A lone tryptophan, set on a strand among largely acidic neighbours, is the most distinctive residue at this site on a DUF7668 domain-containing protein from Spirosomataceae. The starting design is an 82-residue minibinder.

Target: MEKNKIEITVKYLLKLIINHQFDLIFENNLYKKISKEDFEEEVLTHPGKLTMPPIYQLNNLDFYETNFDNQVWVDVPLWFDHKESDLTLSCLIYNVNEEEYKYSIEDIHVL

Starting binder: MSEKELYRERKRKIYKALRPFKKLLKKYKIIIRITRDVKVIFPYRLYNGKFVEVTLGYQKNIEENIEEIIKRIIRDIEESKQ

This is the structural model for those sequences.
Amino acid sequence: MEKNKIEITVKYLLKLIINHQFDLIFENNLYKKISKEDFEEEVLTHPGKLTMPPIYQLNNLDFYETNFDNQVWVDVPLWFDHKESDLTLSCLIYNVNEEEYKYSIEDIHVL
Amino acid sequence: MSEKELYRERKRKIYKALRPFKKLLKKYKIIIRITRDVKVIFPYRLYNGKFVEVTLGYQKNIEENIEEIIKRIIRDIEESKQ
Repeated sequence: MEKNKIEITVKYLLKLIINHQFDLIFENNLYKKISKEDFEEEVLTHPGKLTMPPIYQLNNLDFYETNFDNQVWVDVPLWFDHKESDLTLSCLIYNVNEEEYKYSIEDIHVL
Repeated sequence: MSEKELYRERKRKIYKALRPFKKLLKKYKIIIRITRDVKVIFPYRLYNGKFVEVTLGYQKNIEENIEEIIKRIIRDIEESKQ
């Protein structure tokens, strides 16, 4: 899988979360591992305002290979008020077609 | 409380119990996936030594055994490597 396409997909997802576009997030969510309502609650109840992680973090995300060559697990630290938080977005990024990668939100947690 | 609320509470407890092992999980590339399948009677499954799925089964207080579970996963990974 191509690193730049994974990063583009993660940045797109982060923009949607920052703008609270939860309906759109879950319309495009490939596999339903967490409900929209639970995800929305975790994001909105966290103190502070969600902000985009700095470029150096977006260029150094943790990618974990799975048993499938067309998917990768990504842990994305969430930032609030321009500060890194304990809240982590875990998602799978899929190469389902060569033009656009897709995502599945796996969990949002404090690991 | 509701089944959903109990699941979320237990999941949060498990992640908090995992926090002291975060660097170790990263070193061994262990992916933690928590599921709601209550019919499974074992706490984890190893997939080709690349990541581990942790299942919330009938076992209550799995968070109290997290260190032992992590030690077993690492041992299994070490024994499977070439």

All structures here are models, and all binding effects are computed from them, not measured. Each variant is compared with the reference, the best design so far.

## R8L, I31E

Binder Arg8 forms salt bridges with target Glu41 and Glu42, while Ile31 packs against target Tyr64 and Trp73. Following these mutations, the binder is predicted to bind far less tightly. No reliable pose emerges. Losing a charge pair or putting a carboxylate against aromatic rings could each be responsible.

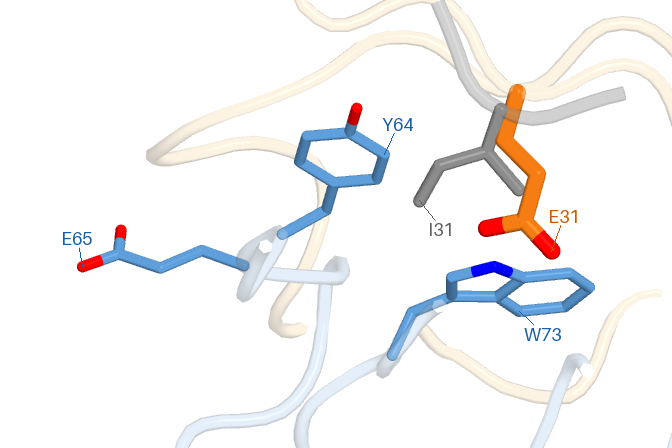
I31E overlaid on the reference pose near Tyr64 and Trp73, with the old side chain gray, the new orange and target residues blue. In every panel, a dashed line is a polar contact in that particular model; the text follows the consensus of the predictions, so the two can differ.

## Y15K, Y47F

Binder Tyr15 hydrogen-bonds to target Asp107 and lies against it, His109 and Leu111; Tyr47 grazes target Asn67. The variant gives a large predicted affinity loss, with no dependable placement. I suspect the missing Tyr15 ring, though neither mutation is isolated.

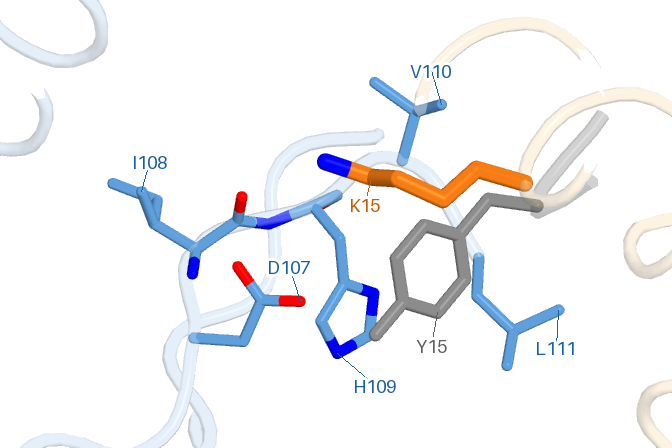
Y15K overlaid on the reference pose near Asp107, His109 and Leu111.

## K22R

Binder Lys22 rests on the target's terminal Leu111 and hydrogen-bonds to its backbone. The K22R complex is modelled as weaker than the reference, and its pose is uncertain. Charge is conserved, so the bulkier guanidinium may fit the chain end poorly.

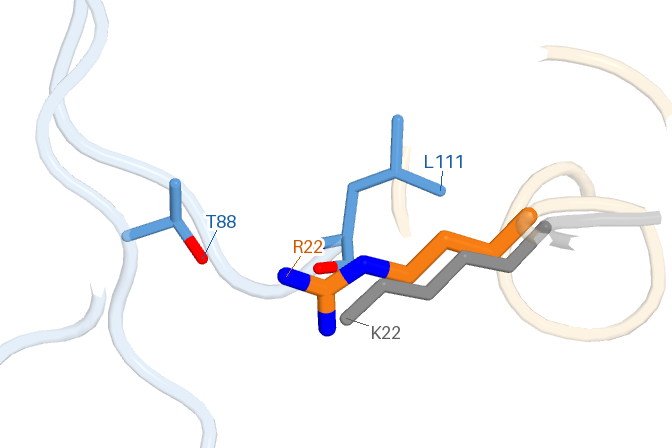
K22R overlaid on the reference pose near Thr88 and Leu111.

## K11R, K26H

Binder Lys11 and Lys26 form salt bridges with target Asp107 and Asp62, respectively. These mutations likely make a looser binder. The geometry is unresolved, but arginine changes the shape of one charge, and mostly neutral histidine probably removes the other.

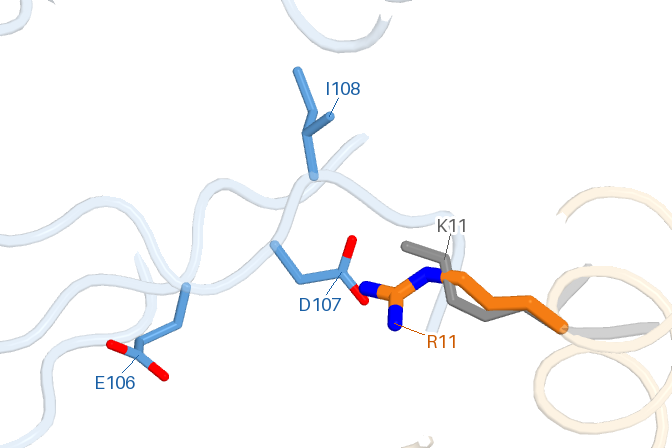
K11R overlaid on the reference pose near Glu106, Asp107 and Ile108.

## R8N, Y15R, I31V

These replace the binder residues facing target Glu41/Glu42, Asp107/His109/Leu111 and Tyr64/Trp73, respectively. Following the mutations, binding is expected to be much weaker. The model finds no convincing arrangement, and with several patches disturbed, blame cannot be assigned.

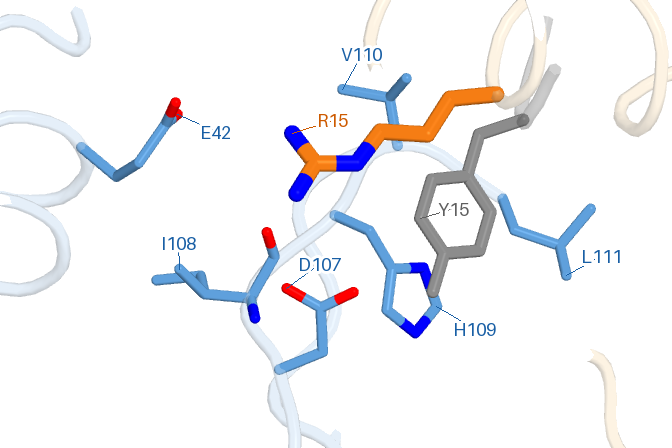
Y15R overlaid on the reference pose near Asp107, His109 and Leu111.

## K16I, K50Y

Binder Lys16 brushes target Val110, and Lys50 pairs with target Glu65. The result is a predicted affinity loss, without a trustworthy pose. Shedding positive charge may be costly against this acidic surface.

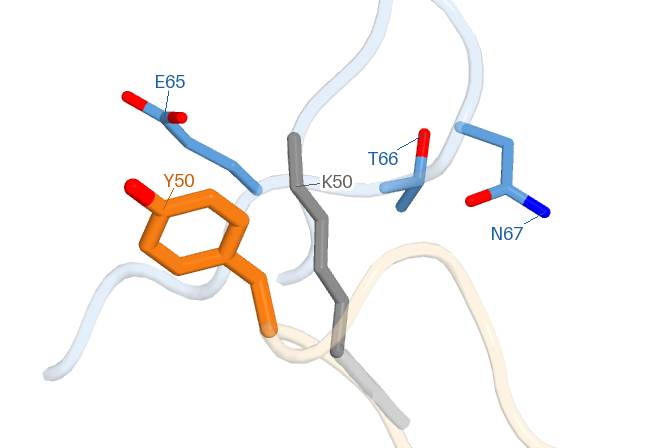
K50Y near Glu65, Thr66 and Asn67.

## K16E, K50R, F51L

The same binder lysines change, along with Phe51, which packs against target Thr66. This complex is predicted to be about as tight as the reference, which stays. Glu16 still brushes Val110, Arg50 and Leu51 make no lasting contact, and binder Arg19 loses its hydrogen bond to the Val110 backbone. Those interactions seem dispensable here, which weakens the charge explanation for the previous variant.

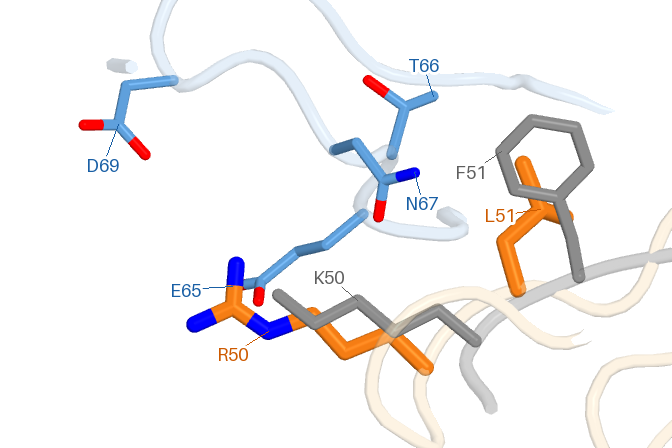
F51L and K50R near Glu65, Thr66 and Asn67.

## R12E, Y15D

Binder Arg12 skims target Val110, and Tyr15 covers target Asp107, His109 and Leu111. The pair likely makes a far looser binder, which the model cannot place reliably. Beyond the lost ring, new carboxylates near Asp107 could be repelled.

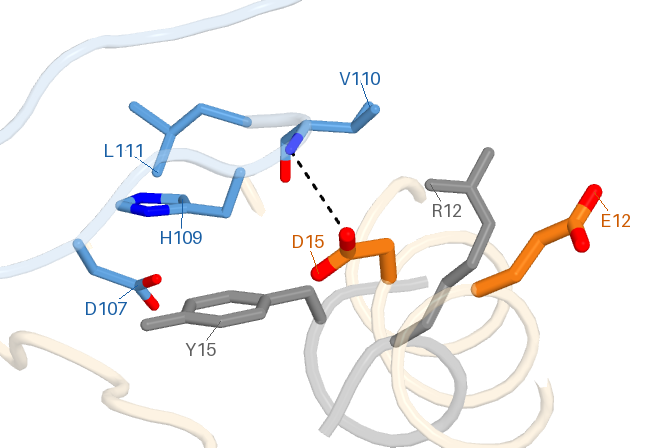
Y15D and R12E near Asp107, His109, Val110 and Leu111.

## I32Y, Y47V

Binder Ile32 and Tyr47 sit at the fringes of target Trp73 and Asn67, respectively. Following these mutations, binding is expected to stay about the same, so neither is kept. Tyr32 remains peripheral, Val47 has no steady contact, and the pose shifts. Binder Lys29 gains target Glu65 and Arg45 gains Asn67, perhaps offsetting the lost contacts of Arg19 with Val110 and Phe51 with Thr66.

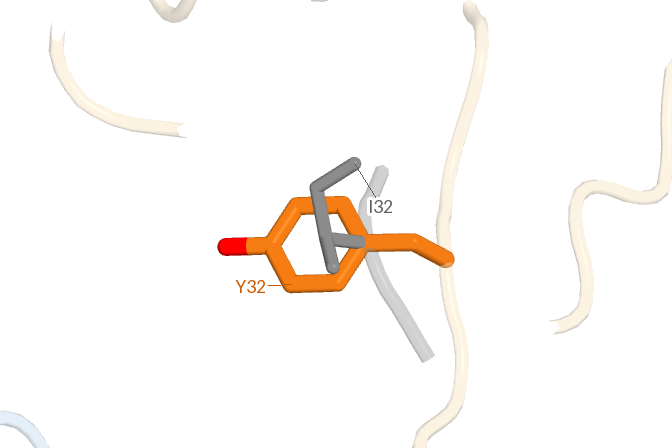
I32Y, with no target residue close enough to draw.

## Y15H, K26H

Histidines replace binder Tyr15, on target Asp107, His109 and Leu111, and Lys26, paired with target Asp62. Predicted affinity falls, and the pose is unsettled. The drop is smaller than with other Tyr15 replacements, possibly because a ring remains, but the accompanying mutations differ.

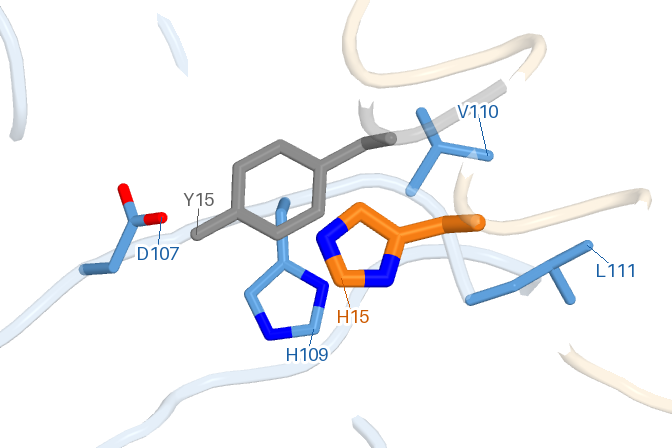
Y15H near Asp107, His109 and Leu111.

## K16M, K26T

Binder Lys16 lightly contacts target Val110, while Lys26 reaches target Asp62. This complex is computed to bind less tightly, with no firm pose. Every variant lacking Lys26 fares worse, suggesting its salt bridge matters, though it never changes alone.

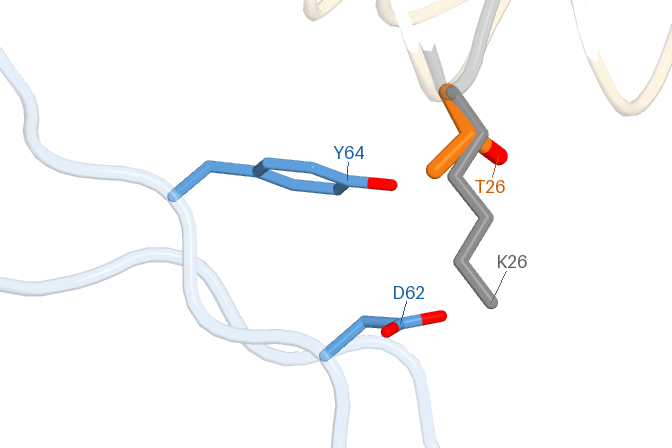
K26T near Asp62 and Tyr64.

## I31V, N48G

Binder Ile31 sits against target Tyr64 and Trp73; Asn48 has no persistent target contact. These mutations likely loosen binding, and the placement is doubtful. Valine may underfill the aromatic patch, or glycine may unsettle its loop.

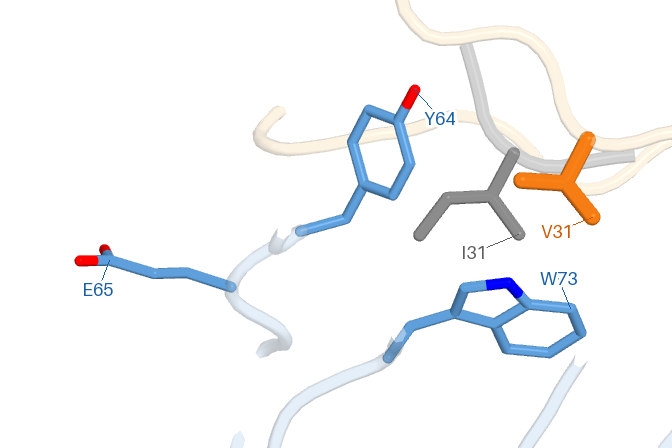
I31V near Tyr64, Glu65 and Trp73.

## V38G

Binder Val38, in the second strand, makes no steady contact with the target. Following V38G, the binder is predicted to bind far more tightly, and this becomes the reference. Gly38 makes no steady contact either, but binder Arg45 gains a salt bridge to target Glu65 and a hydrogen bond to the Thr66 backbone. Glycine may let the strand settle differently; local contacts do not explain it.

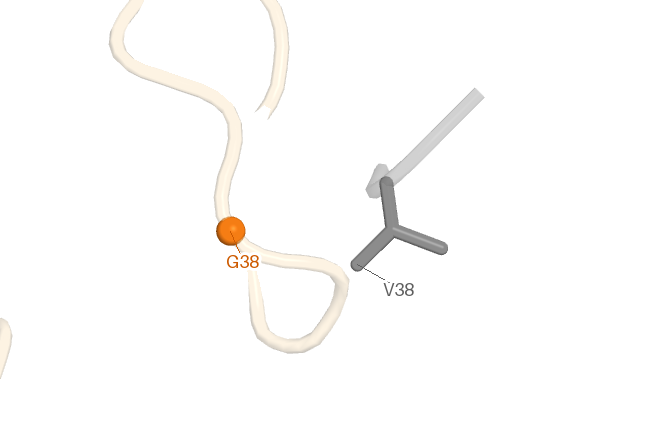
V38G with the old binder overlaid on the new pose and no target residue close enough to draw.

## R45K, D76E

Binder Arg45 now holds target Glu65 and the Thr66 backbone, while Asp76, in the third helix, has no regular target partner. The variant brings a predicted affinity gain, and both mutations carry forward. Lys45 keeps the salt bridge but drops the hydrogen bond, and binder Phe51 adds packing on Glu65. Better seating on this loop could contribute, as could the greater helix preference of Glu76, which also lacks a partner.

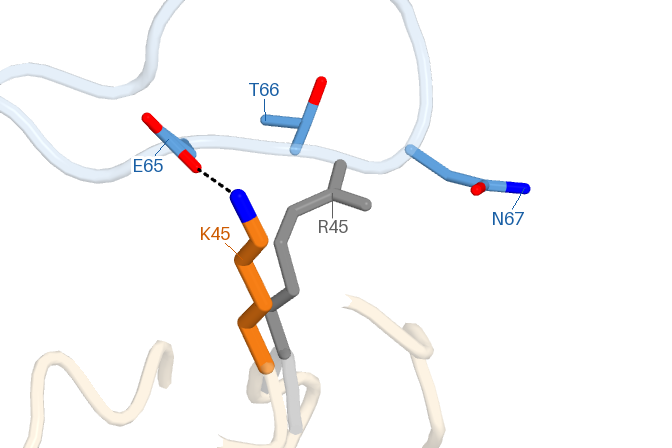
R45K near Glu65, Thr66 and Asn67.

## K4R, R8K, R19K

In the current reference, binder Lys4 pairs with target Asp38 and Glu41, Arg8 pairs with Asp38, and Arg19 leans on target Leu111. The new complex is modelled as tighter and becomes the reference. Arg4 keeps the same partners, Lys8 switches to Glu41, and Lys19 only grazes target Asp86 and Leu111. The charges may match the acidic helix better, but no single swap can be credited.

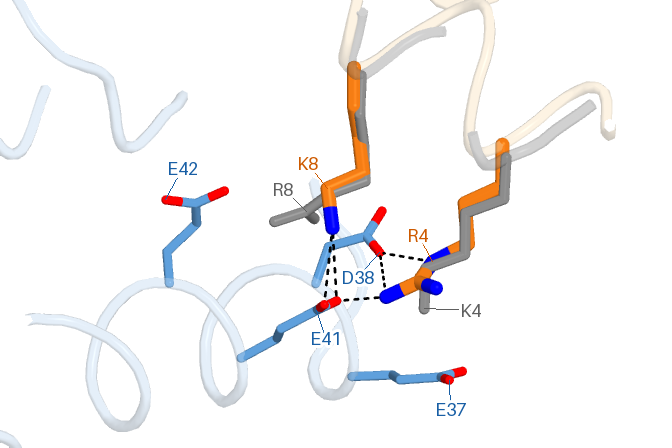
K4R and R8K near Glu37, Asp38, Glu41 and Glu42.

## L18Y, K45R, F51T

Binder Leu18 skims target Leu111, Lys45 pairs with target Glu65, and Phe51 packs along Glu65, Thr66 and Asn67. These mutations likely make a much looser binder, with no credible pose. Arginine at 45 is tolerated earlier, so crowding by Tyr18 or loss of the now more engaged Phe51 ring may matter more.

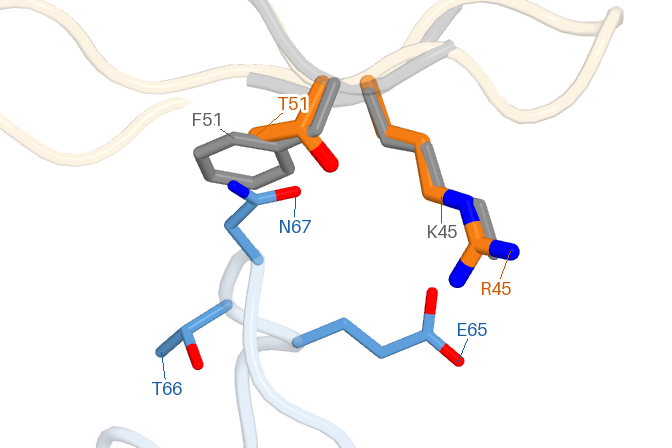
F51T and K45R overlaid on the reference pose near Glu65, Thr66 and Asn67.

## The final design and the site's preferences

The best design carries K4R, R8K, R19K, V38G, R45K and D76E. Its modelled interface is confident, and it is predicted to bind far more tightly than the start.

Final binder: MSERELYKERKRKIYKALKPFKKLLKKYKIIIRITRDGKVIFPYKLYNGKFVEVTLGYQKNIEENIEEIIKRIIREIEESKQ

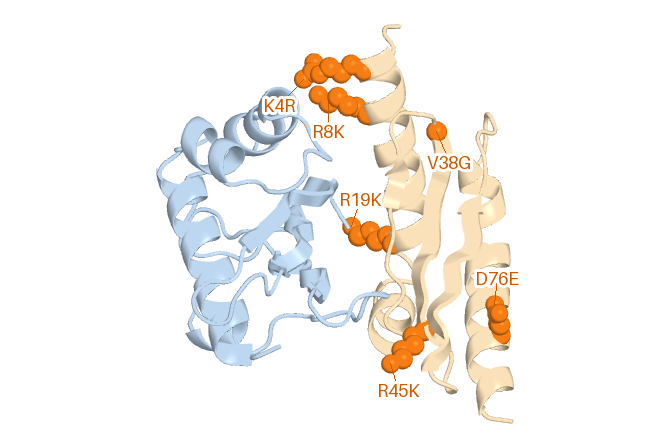
The final complex, target pale blue and binder pale orange, with side chains that differ from the start as orange spheres.

The predictions favor positive side chains facing the target's acids: binder Arg4, Lys8 and Arg36 at Asp38 and Glu41, Lys11 at Asp107, Lys26 at Asp62, Arg33 at Glu106 (despite nearby target Lys33), and Lys45 at Glu65. Lysine and arginine are not freely interchangeable, as Lys22 at the target's chain end shows.

They also favor binder Tyr15, with its ring on target His109 and Leu111 and a hydrogen bond to Asp107; Ile31 against Tyr64 and Trp73, with Lys29 also on Tyr64; and, in the final pose, Phe51 along Glu65 to Asn67. Most of this evidence comes from combined mutations, while the clearest isolated gain is binder Gly38, which has no steady target contact.

On these predictions, avoid replacing Tyr15, shrinking or charging Ile31, removing the positive charge at 8 or 26, and putting arginine at 22.